# Antibody Fv design against a Microgenomates DUF4258 protein

The site on this DUF4258 domain-containing protein, from the Microgenomates group, posed a problem of mixed chemistry. Its strands exposed aromatic and aliphatic side chains right beside acidic and basic ones, with more charge on the neighboring helices and loops. A binder had to cover the nonpolar surface while leaving each polar group either a partner or access to water.

Target sequence: MIIFSDHALEQNKKRKIPKKRIIETVRNPEEILDSFKGRKLTRKQFGNKILEVVTTAEGLNTIIITQYYLGGDYESKIRQKN

Starting Fv: VH: QVQLVQSGAEVKKPGASVKVSCKASGYTYDDLNISWVRQAPGQGLEWMGVIIPGEDPDYAQKLQGRVTMTTDTSTSTAYMELRSLRSDDTAVYYCARWIPIADDVWGQGTTVTVSS VL: DIQMTQSPSSLSASVGDRVTITCRASEDVSSGLSWYQQKPGKAPKLLIYAASKLQTGVPSRFSGSGSGTDFTLTISSLQPEDFATYYCQQYSETMTFGQGTKLEIK

Co-folded model of the target and the binder:
């Protein structure tokens, strides 16, 4: 199951990112990076913006910690091939 | 365009506390994710902790119980307080913006001297 | 906390040399590793994140590789401005730094 944390919901009051885009990014990411405390950063492009969703696992659940569109300085990082 | 400006140098006696501020400007998203890192004279970088809004801070095990990290979102300022100072706490203290994979922007550093 | 061990602690090299610096983690950190450059009296500067991804504005002569416990920073052709101290940092659990590698001009 995908579950939004209280922080993710609070931040999205200002950011107003469609939950559908957030869930799509978690389920069908174009890039996945490891982060602090076993978290994952999942990324997906929507138009000219890249959505980043920070997640952690809790049992079989995926918890969305926060979400935001990346600024211009992060867009070049996503397009680099590894 | 993101800038972190830290408070000025401090001189303290053993047993005292110090509180360093780190004011952020130019953020493209409004999360104030701040790492604190210190560097003793002639030594390497030592991670102290990170504060991510909506979460309790995570502190280095060595400093647990002596350090408090807070943020004030209304002023875009992070704070690090280190208590029960010892001479081996003499260091330059840095704040850095934690983007969830790196510390990409660093403050100028704050020198804290603890002298007996 | 995860221990990070850099090798060598210091090295001397000439402009144009290929330089490699290694970092070993005491536990698997997957790709949760970054590299920083620090010059005397200055704050560190991010070079590489996620083990191998080049930060914006960092010259392509810098590259990173590795996963798990063993990581390498490579400078393919050393330039005068590259003489500095280099640190790895894991960020899988807590965010510990290696002890640093001082790169000096020969």
């Amino acid at each position: 199951m995908i579950i939004f944390s209280d922080h993710a919901l609070e931040q999205n009051k200002k950011r107003k990112i469609p939950k559908k885009r957030i869930i799509e990014t978690v389920r069908n990411p174009e890039e996945i990076l490891d982060s602090f405390k076993g978290r994952k950063l999942t990324r997906k492009q929507f138009g000219n913006k890249i959505l980043e969703v920070v997640t952690t696992a809790e049992g079989l659940n995926t918890i969305i910690i926060t979400q935001y569109y990346l600024g211009g300085d992060y867009e070049s990082k996503i397009r680099q091939k590894n | 365009q993101v800038q972190l400006v830290q408070s000025g140098a401090e001189v303290k006696k053993p047993g005292a506390s110090v509180k360093v501020s780190c004011k952020a400007s130019g953020y493209t998203y409004d999360d104030l994710n701040i790492s604190w890192v210190r560097q003793a004279p002639g030594q390497g970088l030592e991670w102290m902790g990170v504060i991510i809004p909506g979460e309790d801070p995570d502190y280095a095990q060595k400093l647990q119980g002596r350090v408090t990290m807070t943020t004030d979102t209304s002023t875009s300022t992070a704070y690090m307080e280190l208590r029960s100072l010892r001479s081996d706490d003499t260091a330059v203290y840095y704040c850095a913006r934690w983007i969830p994979i790196a510390d990409d922007v660093w403050g100028q550093g704050t020198t804290v001297t603890v002298s007996s | 906390d995860i221990q990070m061990t850099q090798s060598p602690s210091s090295l001397s090299a000439s402009v144009g040399d290929r330089v490699t610096i290694t970092c070993r983690a005491s536990e698997d950190v997957s790709s949760g590793l970054s590299w920083y450059q620090q010059k005397p009296g200055k704050a560190p500067k991010l070079l590489i994140y996620a083990a191998s991804k080049l930060q914006t504005g960092v010259p392509s002569r810098f590259s990173g590789s590795g996963s798990g416990t063993d990581f390498t920073l490579t400078i393919s052709s050393l330039q005068p401005e590259d003489f500095a101290t280099y640190y790895c940092q894991q960020y899988s659990e807590t965010m510990t730094f290696g002890q640093g590698t001082k790169l000096e001009i020969k």

All structures and effects on binding described here were computed, and none was measured. Binder residues carry H: for the heavy chain or L: for the light chain, while unprefixed residues belong to the target. Numbering runs sequentially along each chain and follows no antibody scheme. Each candidate was made from the best design so far, called the parent, and compared with it.

In the starting model, H:V50, H:D58 and L:M95 gathered around F36, while H:P100 and H:I101 rested against L41. The backbone of CDR-L3 hydrogen-bonded to that of F36 and K37. Acidic heavy-chain residues paired with K14, R15, K37 and R39, and L:K53 paired with E31.

## CDR-L2, CDR-L1 and CDR-H1

The first candidate carried L:L54F in CDR-L2, and predicted binding was essentially unchanged. Neither leucine nor phenylalanine kept a steady contact with the target, so the aromatic ring apparently had nothing to bury itself against. The starting design remained the parent.

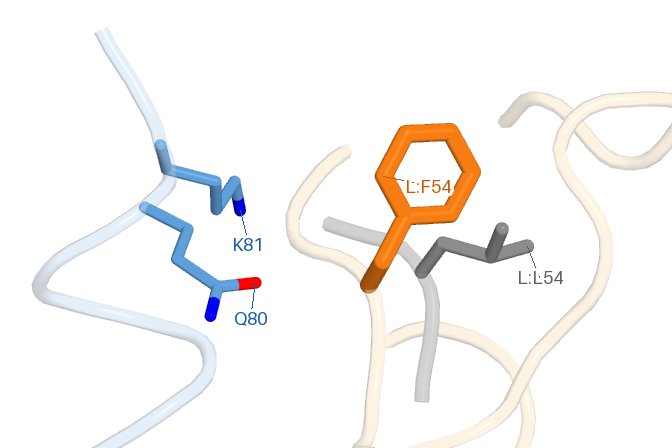
L:L54F is shown with Q80 and K81, with the old side chain in gray, the new one in orange and target residues in blue. In every panel, a dashed line is a polar contact in that particular model; a bond that most other predictions lack is treated as absent in the text.

L:S30N, in CDR-L1, had a neutral predicted effect and was not kept. Serine had hydrogen-bonded to D34, whereas the longer asparagine only grazed it. That bond seemed to contribute little, as often happens where water can replace a polar partner.

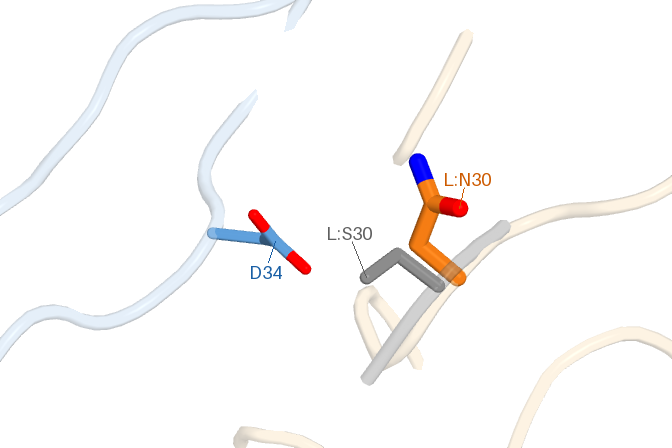
L:S30N is shown with target residue D34.

With H:Y29N in CDR-H1, the modelled interaction stayed about as strong as before. The tyrosine had lain against Y68, and asparagine gave up that aromatic contact for a marginal approach to R15. The pairing of the rings therefore looked dispensable in this parent, although the mutation offered no advantage and was dropped.

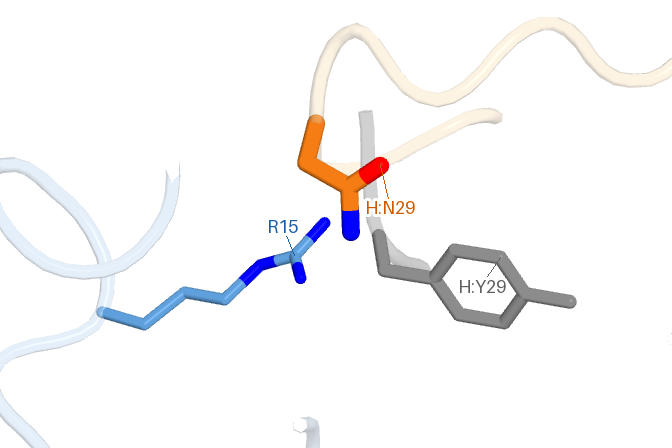
H:Y29N is shown with R15, with the old binder laid onto the new pose.

Back in CDR-L1, L:S31R brought neither a predicted gain nor a loss. Arginine could in principle have formed a salt bridge with D34, but it merely brushed that residue, as serine had. Placing an opposite charge nearby was not enough to create an ion pair, and the parent kept its serine.

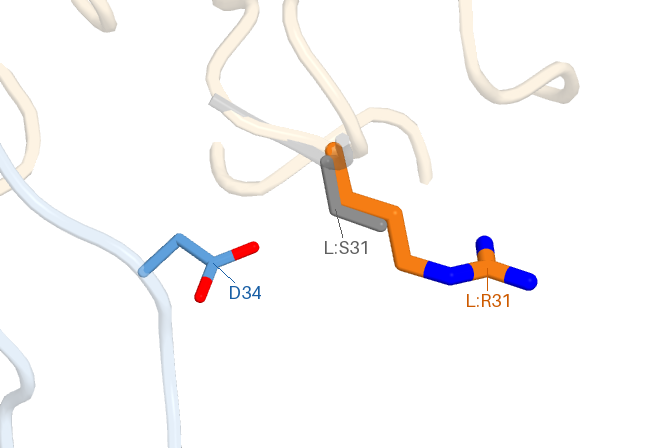
L:S31R is shown with target residue D34.

## CDR-H3 and the target's strands

H:I101V, in CDR-H3, gave a predicted gain. Isoleucine had sat against the strand residues L33 and L41, and valine reached the same leucines with one carbon fewer. Elsewhere, H:D58 stopped resting against K37. A smaller branched side chain may have fitted this nonpolar surface more comfortably, but the contacts did not establish why the design improved. This candidate became the parent.

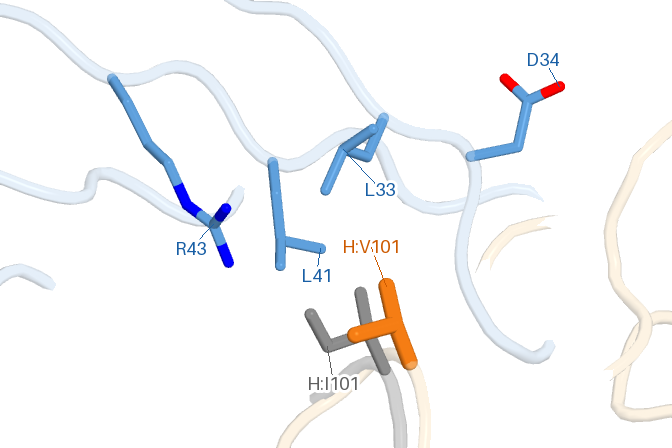
H:I101V is shown with L33, D34, L41 and R43.

The modelled interaction got weaker with H:W98V, in the same loop. Tryptophan had only skimmed F36, whereas valine settled against it, and the binding pose shifted. H:I52 gained contact with F36, H:P100 met Y68, and L:S31 formed a backbone hydrogen bond to D34, while H:D58 lost contact with F36.

The added contacts did not account for the loss. One possibility was that the bulky indole supported the loop or the pairing of the variable domains, a role that would not appear among its target contacts. The tryptophan was retained.

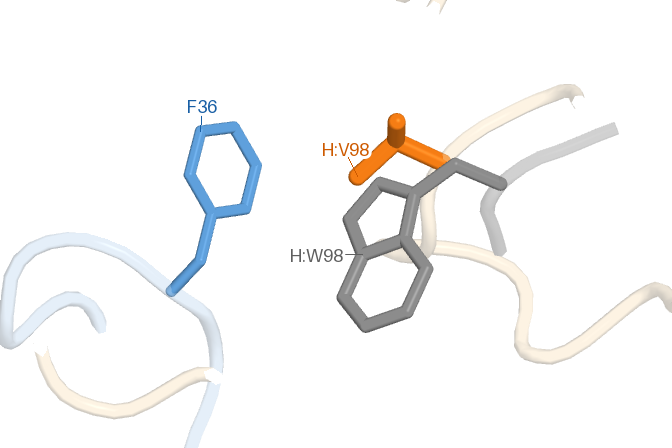
H:W98V is shown with target residue F36.

## The light chain along L33 to F36

Predicted binding was stronger with L:G32T in CDR-L1. Glycine had made no lasting contact with the target, while threonine fitted against D34 and S35. The new side chain plausibly filled empty space along this strand, and its small size and hydroxyl group suited the polar surroundings. Replacing glycine may also have steadied the loop. The mutation joined H:I101V in the parent.

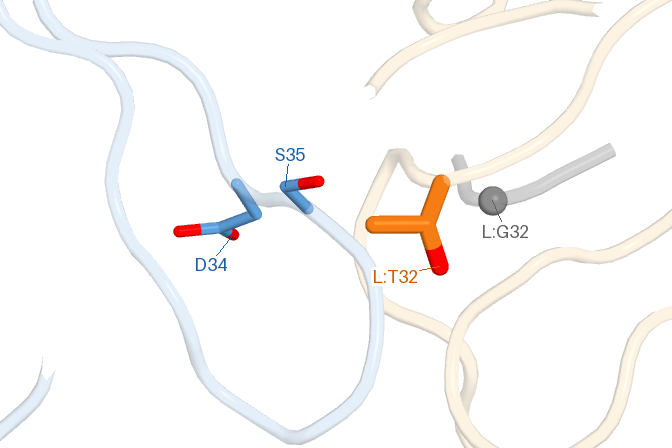
L:G32T is shown with D34 and S35.

L:T94W, in CDR-L3, produced a predicted loss and was discarded. Threonine had been at the edge of contact with F36, and the much larger tryptophan found no stable partner on the target. Elsewhere, H:E55 gained a salt bridge to K37 and H:W98 closed against F36, but H:D31 lost its hydrogen bond to the target's H7 and L:T32 lost contact with S35. The extra bulk seemed to rearrange the interface without adding anything of its own.

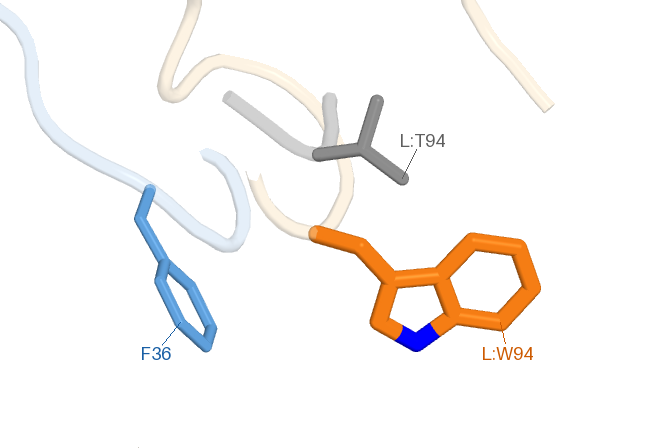
L:T94W is shown with target residue F36.

For L:Y91L, also in CDR-L3, the predicted effect was negative. Tyrosine had lain against S35 while its backbone hydrogen-bonded to the backbone of F36. Leucine made only glancing contact with those residues, although H:W98 gained contact with F36. A side-chain change had thus disturbed a main-chain bond, and the looser fit along the strand may have been costly in this parent. Tyrosine stayed.

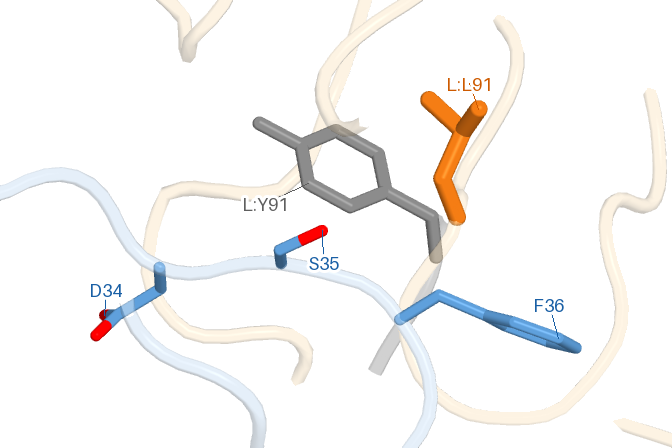
L:Y91L is shown with D34, S35 and F36.

The framework mutation L:Y49F left predicted binding about where it was. In this parent the tyrosine only lightly touched L33, and phenylalanine did the same. The hydroxyl group that distinguishes them appeared to do little for the interface, and the change was not adopted.

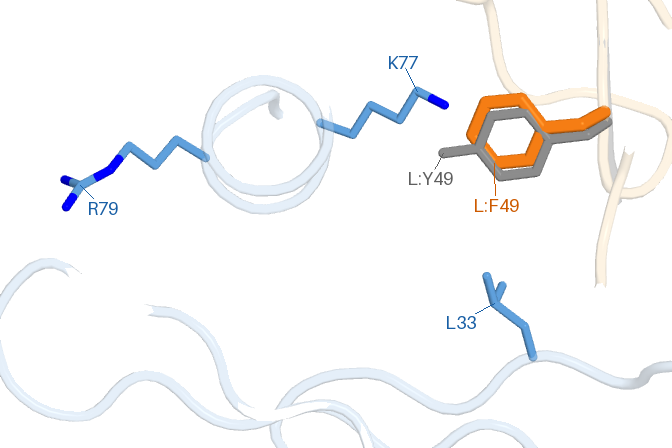
L:Y49F is shown with L33, K77 and R79.

## From the helical flank to the strand face

H:D31E, in CDR-H1, made no appreciable difference to the modelled interaction. Aspartate already had a hydrogen bond to H7 and a salt bridge to R15, both helical residues of the target. Glutamate preserved these, added a hydrogen bond to T66, and lay more closely against H7, R15 and T66. The shared carboxylate may already have supplied what mattered, or the cost of ordering a longer side chain may have offset the additions. The parent kept aspartate.

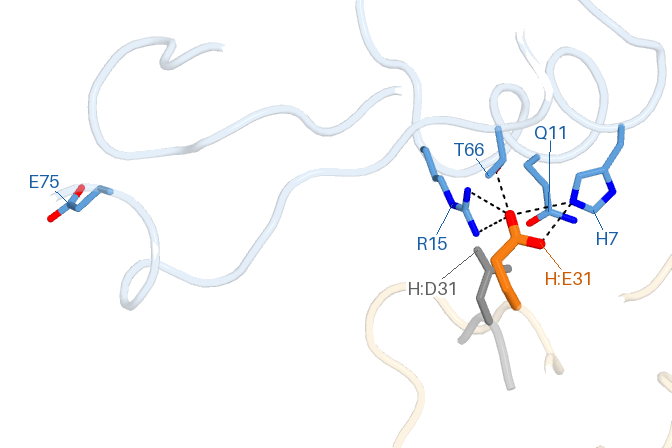
H:D31E is shown with H7, Q11, R15, T66 and E75.

Removing the side chain altogether with L:Y91G in CDR-L3 made predicted binding weaker. As with leucine, the close fit against S35 and the backbone hydrogen bond to F36 gave way to faint contacts. H:V101 regained contact with L41, which had lapsed in the parent. Glycine's flexibility and lack of bulk may have left the loop poorly supported, and the candidate was set aside.

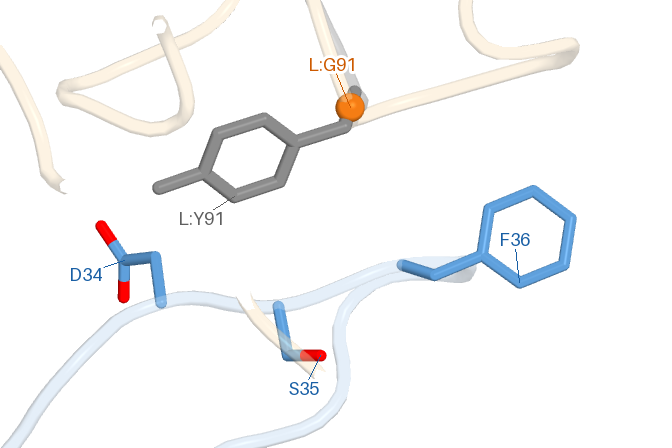
L:Y91G is shown with D34, S35 and F36.

H:P100W, in CDR-H3, produced a large predicted gain. Proline had made a backbone hydrogen bond to S35 and rested against L41. Tryptophan preserved both interactions and extended across F36, R39, V54 and I65.

The broad indole probably covered hydrophobic strand surface that proline was too small to reach. Tryptophan is also well suited to lying beside an arginine such as R39, which offers an aliphatic stem and a flat, charged tip. The mutation was carried forward with H:I101V and L:G32T.

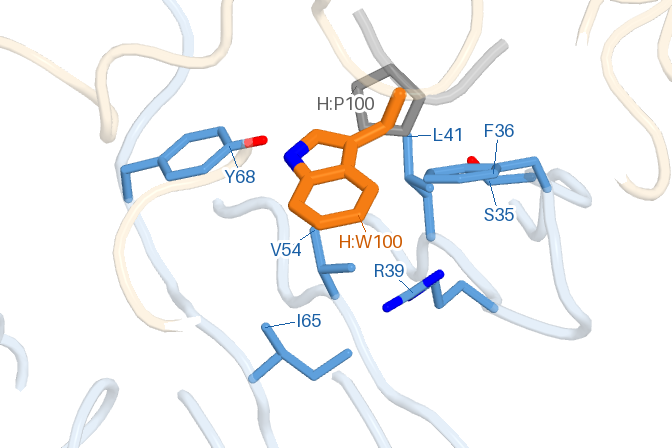
H:P100W is shown with S35, F36, R39, L41, V54, I65 and Y68.

## The light-chain CDRs and the base of CDR-H3

With L:Y91Q in CDR-L3, predicted binding was about equal to the parent's. Glutamine lost the close contact with S35 and the backbone bond to F36, and only skirted S35, F36 and K37. H:V101 again picked up contact with L41.

These changes resembled those seen with leucine and glycine, so the lost hydrogen bond alone could not explain the different outcomes. Glutamine's long polar side chain may have been better tolerated, or H:W100 may have made the interface less dependent on this position. Because the parents differed, the two explanations could not be separated. Tyrosine was kept.

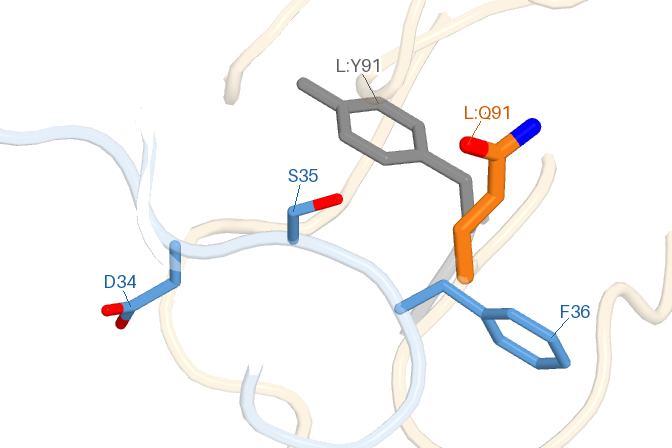
L:Y91Q is shown with D34, S35 and F36.

The predicted effect of L:T32H in CDR-L1 was neutral. In this parent threonine lay against D34, while histidine covered D34 and S35 and hydrogen-bonded to the S35 backbone. H:W100 also gained contact with S35, and H:D58 ceased to rest against K37. Either polar side chain seemed able to fill the space beside the strand, with no net benefit from the added bond. Threonine remained.

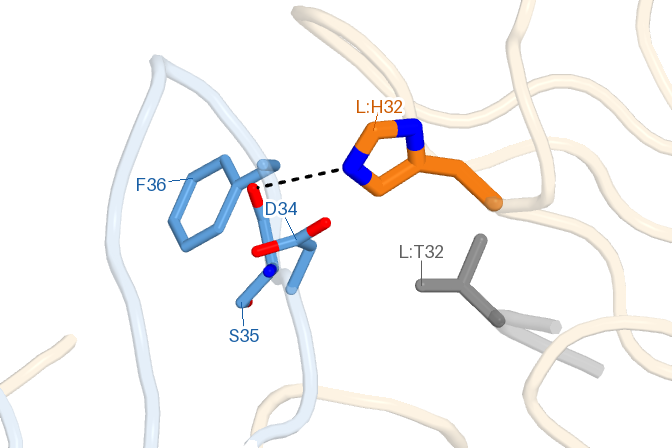
L:T32H is shown with D34, S35 and F36.

H:D104F, at the base of CDR-H3, left the modelled interaction much as it was. The aspartate had been near the like-charged D73 in the starting model, but it had no persistent target contact in this parent, and phenylalanine made none either. H:W100 gained contact with S35. There was apparently little repulsion left to relieve, and the mutation was not retained.

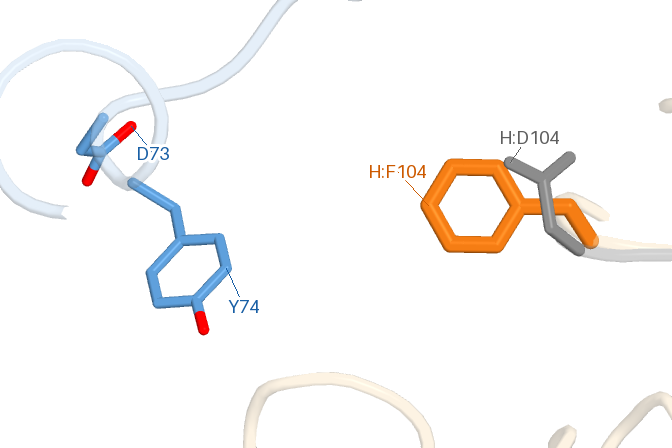
H:D104F is shown with D73 and Y74.

No clear change in predicted binding followed from L:L54I in CDR-L2. Like leucine and phenylalanine at this position, isoleucine did not engage the target, which probably explained why its shape mattered so little. The parent was unchanged.

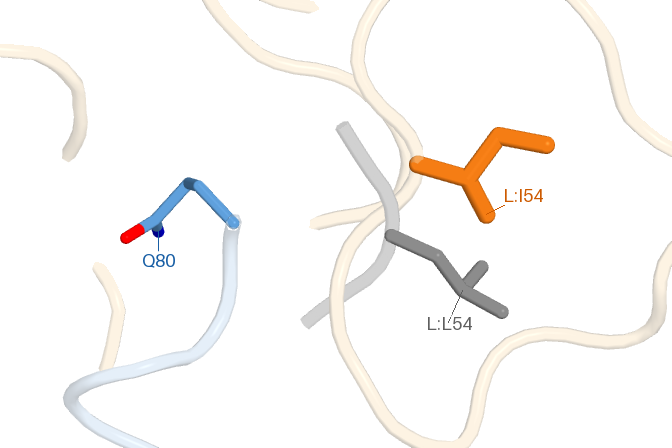
L:L54I is shown with target residue Q80.

## The whole interface

The best design overall combined H:I101V, L:G32T and H:P100W. Its predicted binding was far stronger than that of the starting Fv, and its interface was modelled with confidence.

Final Fv: VH: QVQLVQSGAEVKKPGASVKVSCKASGYTYDDLNISWVRQAPGQGLEWMGVIIPGEDPDYAQKLQGRVTMTTDTSTSTAYMELRSLRSDDTAVYYCARWIWVADDVWGQGTTVTVSS VL: DIQMTQSPSSLSASVGDRVTITCRASEDVSSTLSWYQQKPGKAPKLLIYAASKLQTGVPSRFSGSGSGTDFTLTISSLQPEDFATYYCQQYSETMTFGQGTKLEIK

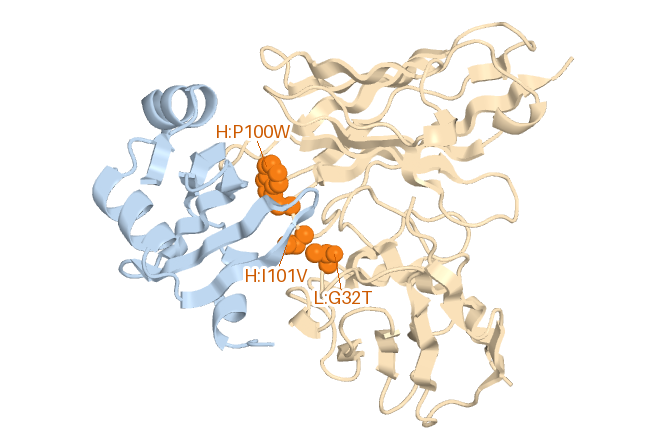
The final complex is shown with the target in pale blue, the binder in pale orange and the side chains that differ from the start as orange spheres.

Above all, the predictions favored a large aromatic side chain at H:100, where tryptophan spanned F36, R39, L41, V54 and I65 while keeping the backbone bond to S35. Next to it, they preferred a compact valine to isoleucine at H:101, against L33. At L:32 they favored a polar side chain able to reach D34, with threonine better than glycine and histidine comparable to threonine.

In the favored arrangement, H:V50, H:I52, H:W98 and L:M95 also surrounded F36, and the backbones of L:Y91 and L:S92 bonded to those of F36 and K37. Complementary charges bordered this center: H:D31 with R15, H:E55 with R39, H:D58 with K37 and L:K53 with E31. Either acidic residue served at H:31, but no candidate tested the removal of any of these charges.

The predictions were indifferent to the substitutions tried at H:29, H:104, L:30, L:31, L:49 and L:54. They argued against shrinking H:W98 to valine, putting a bulky tryptophan at L:94, and replacing L:Y91 with leucine or glycine, although glutamine was tolerated there with H:W100 in place.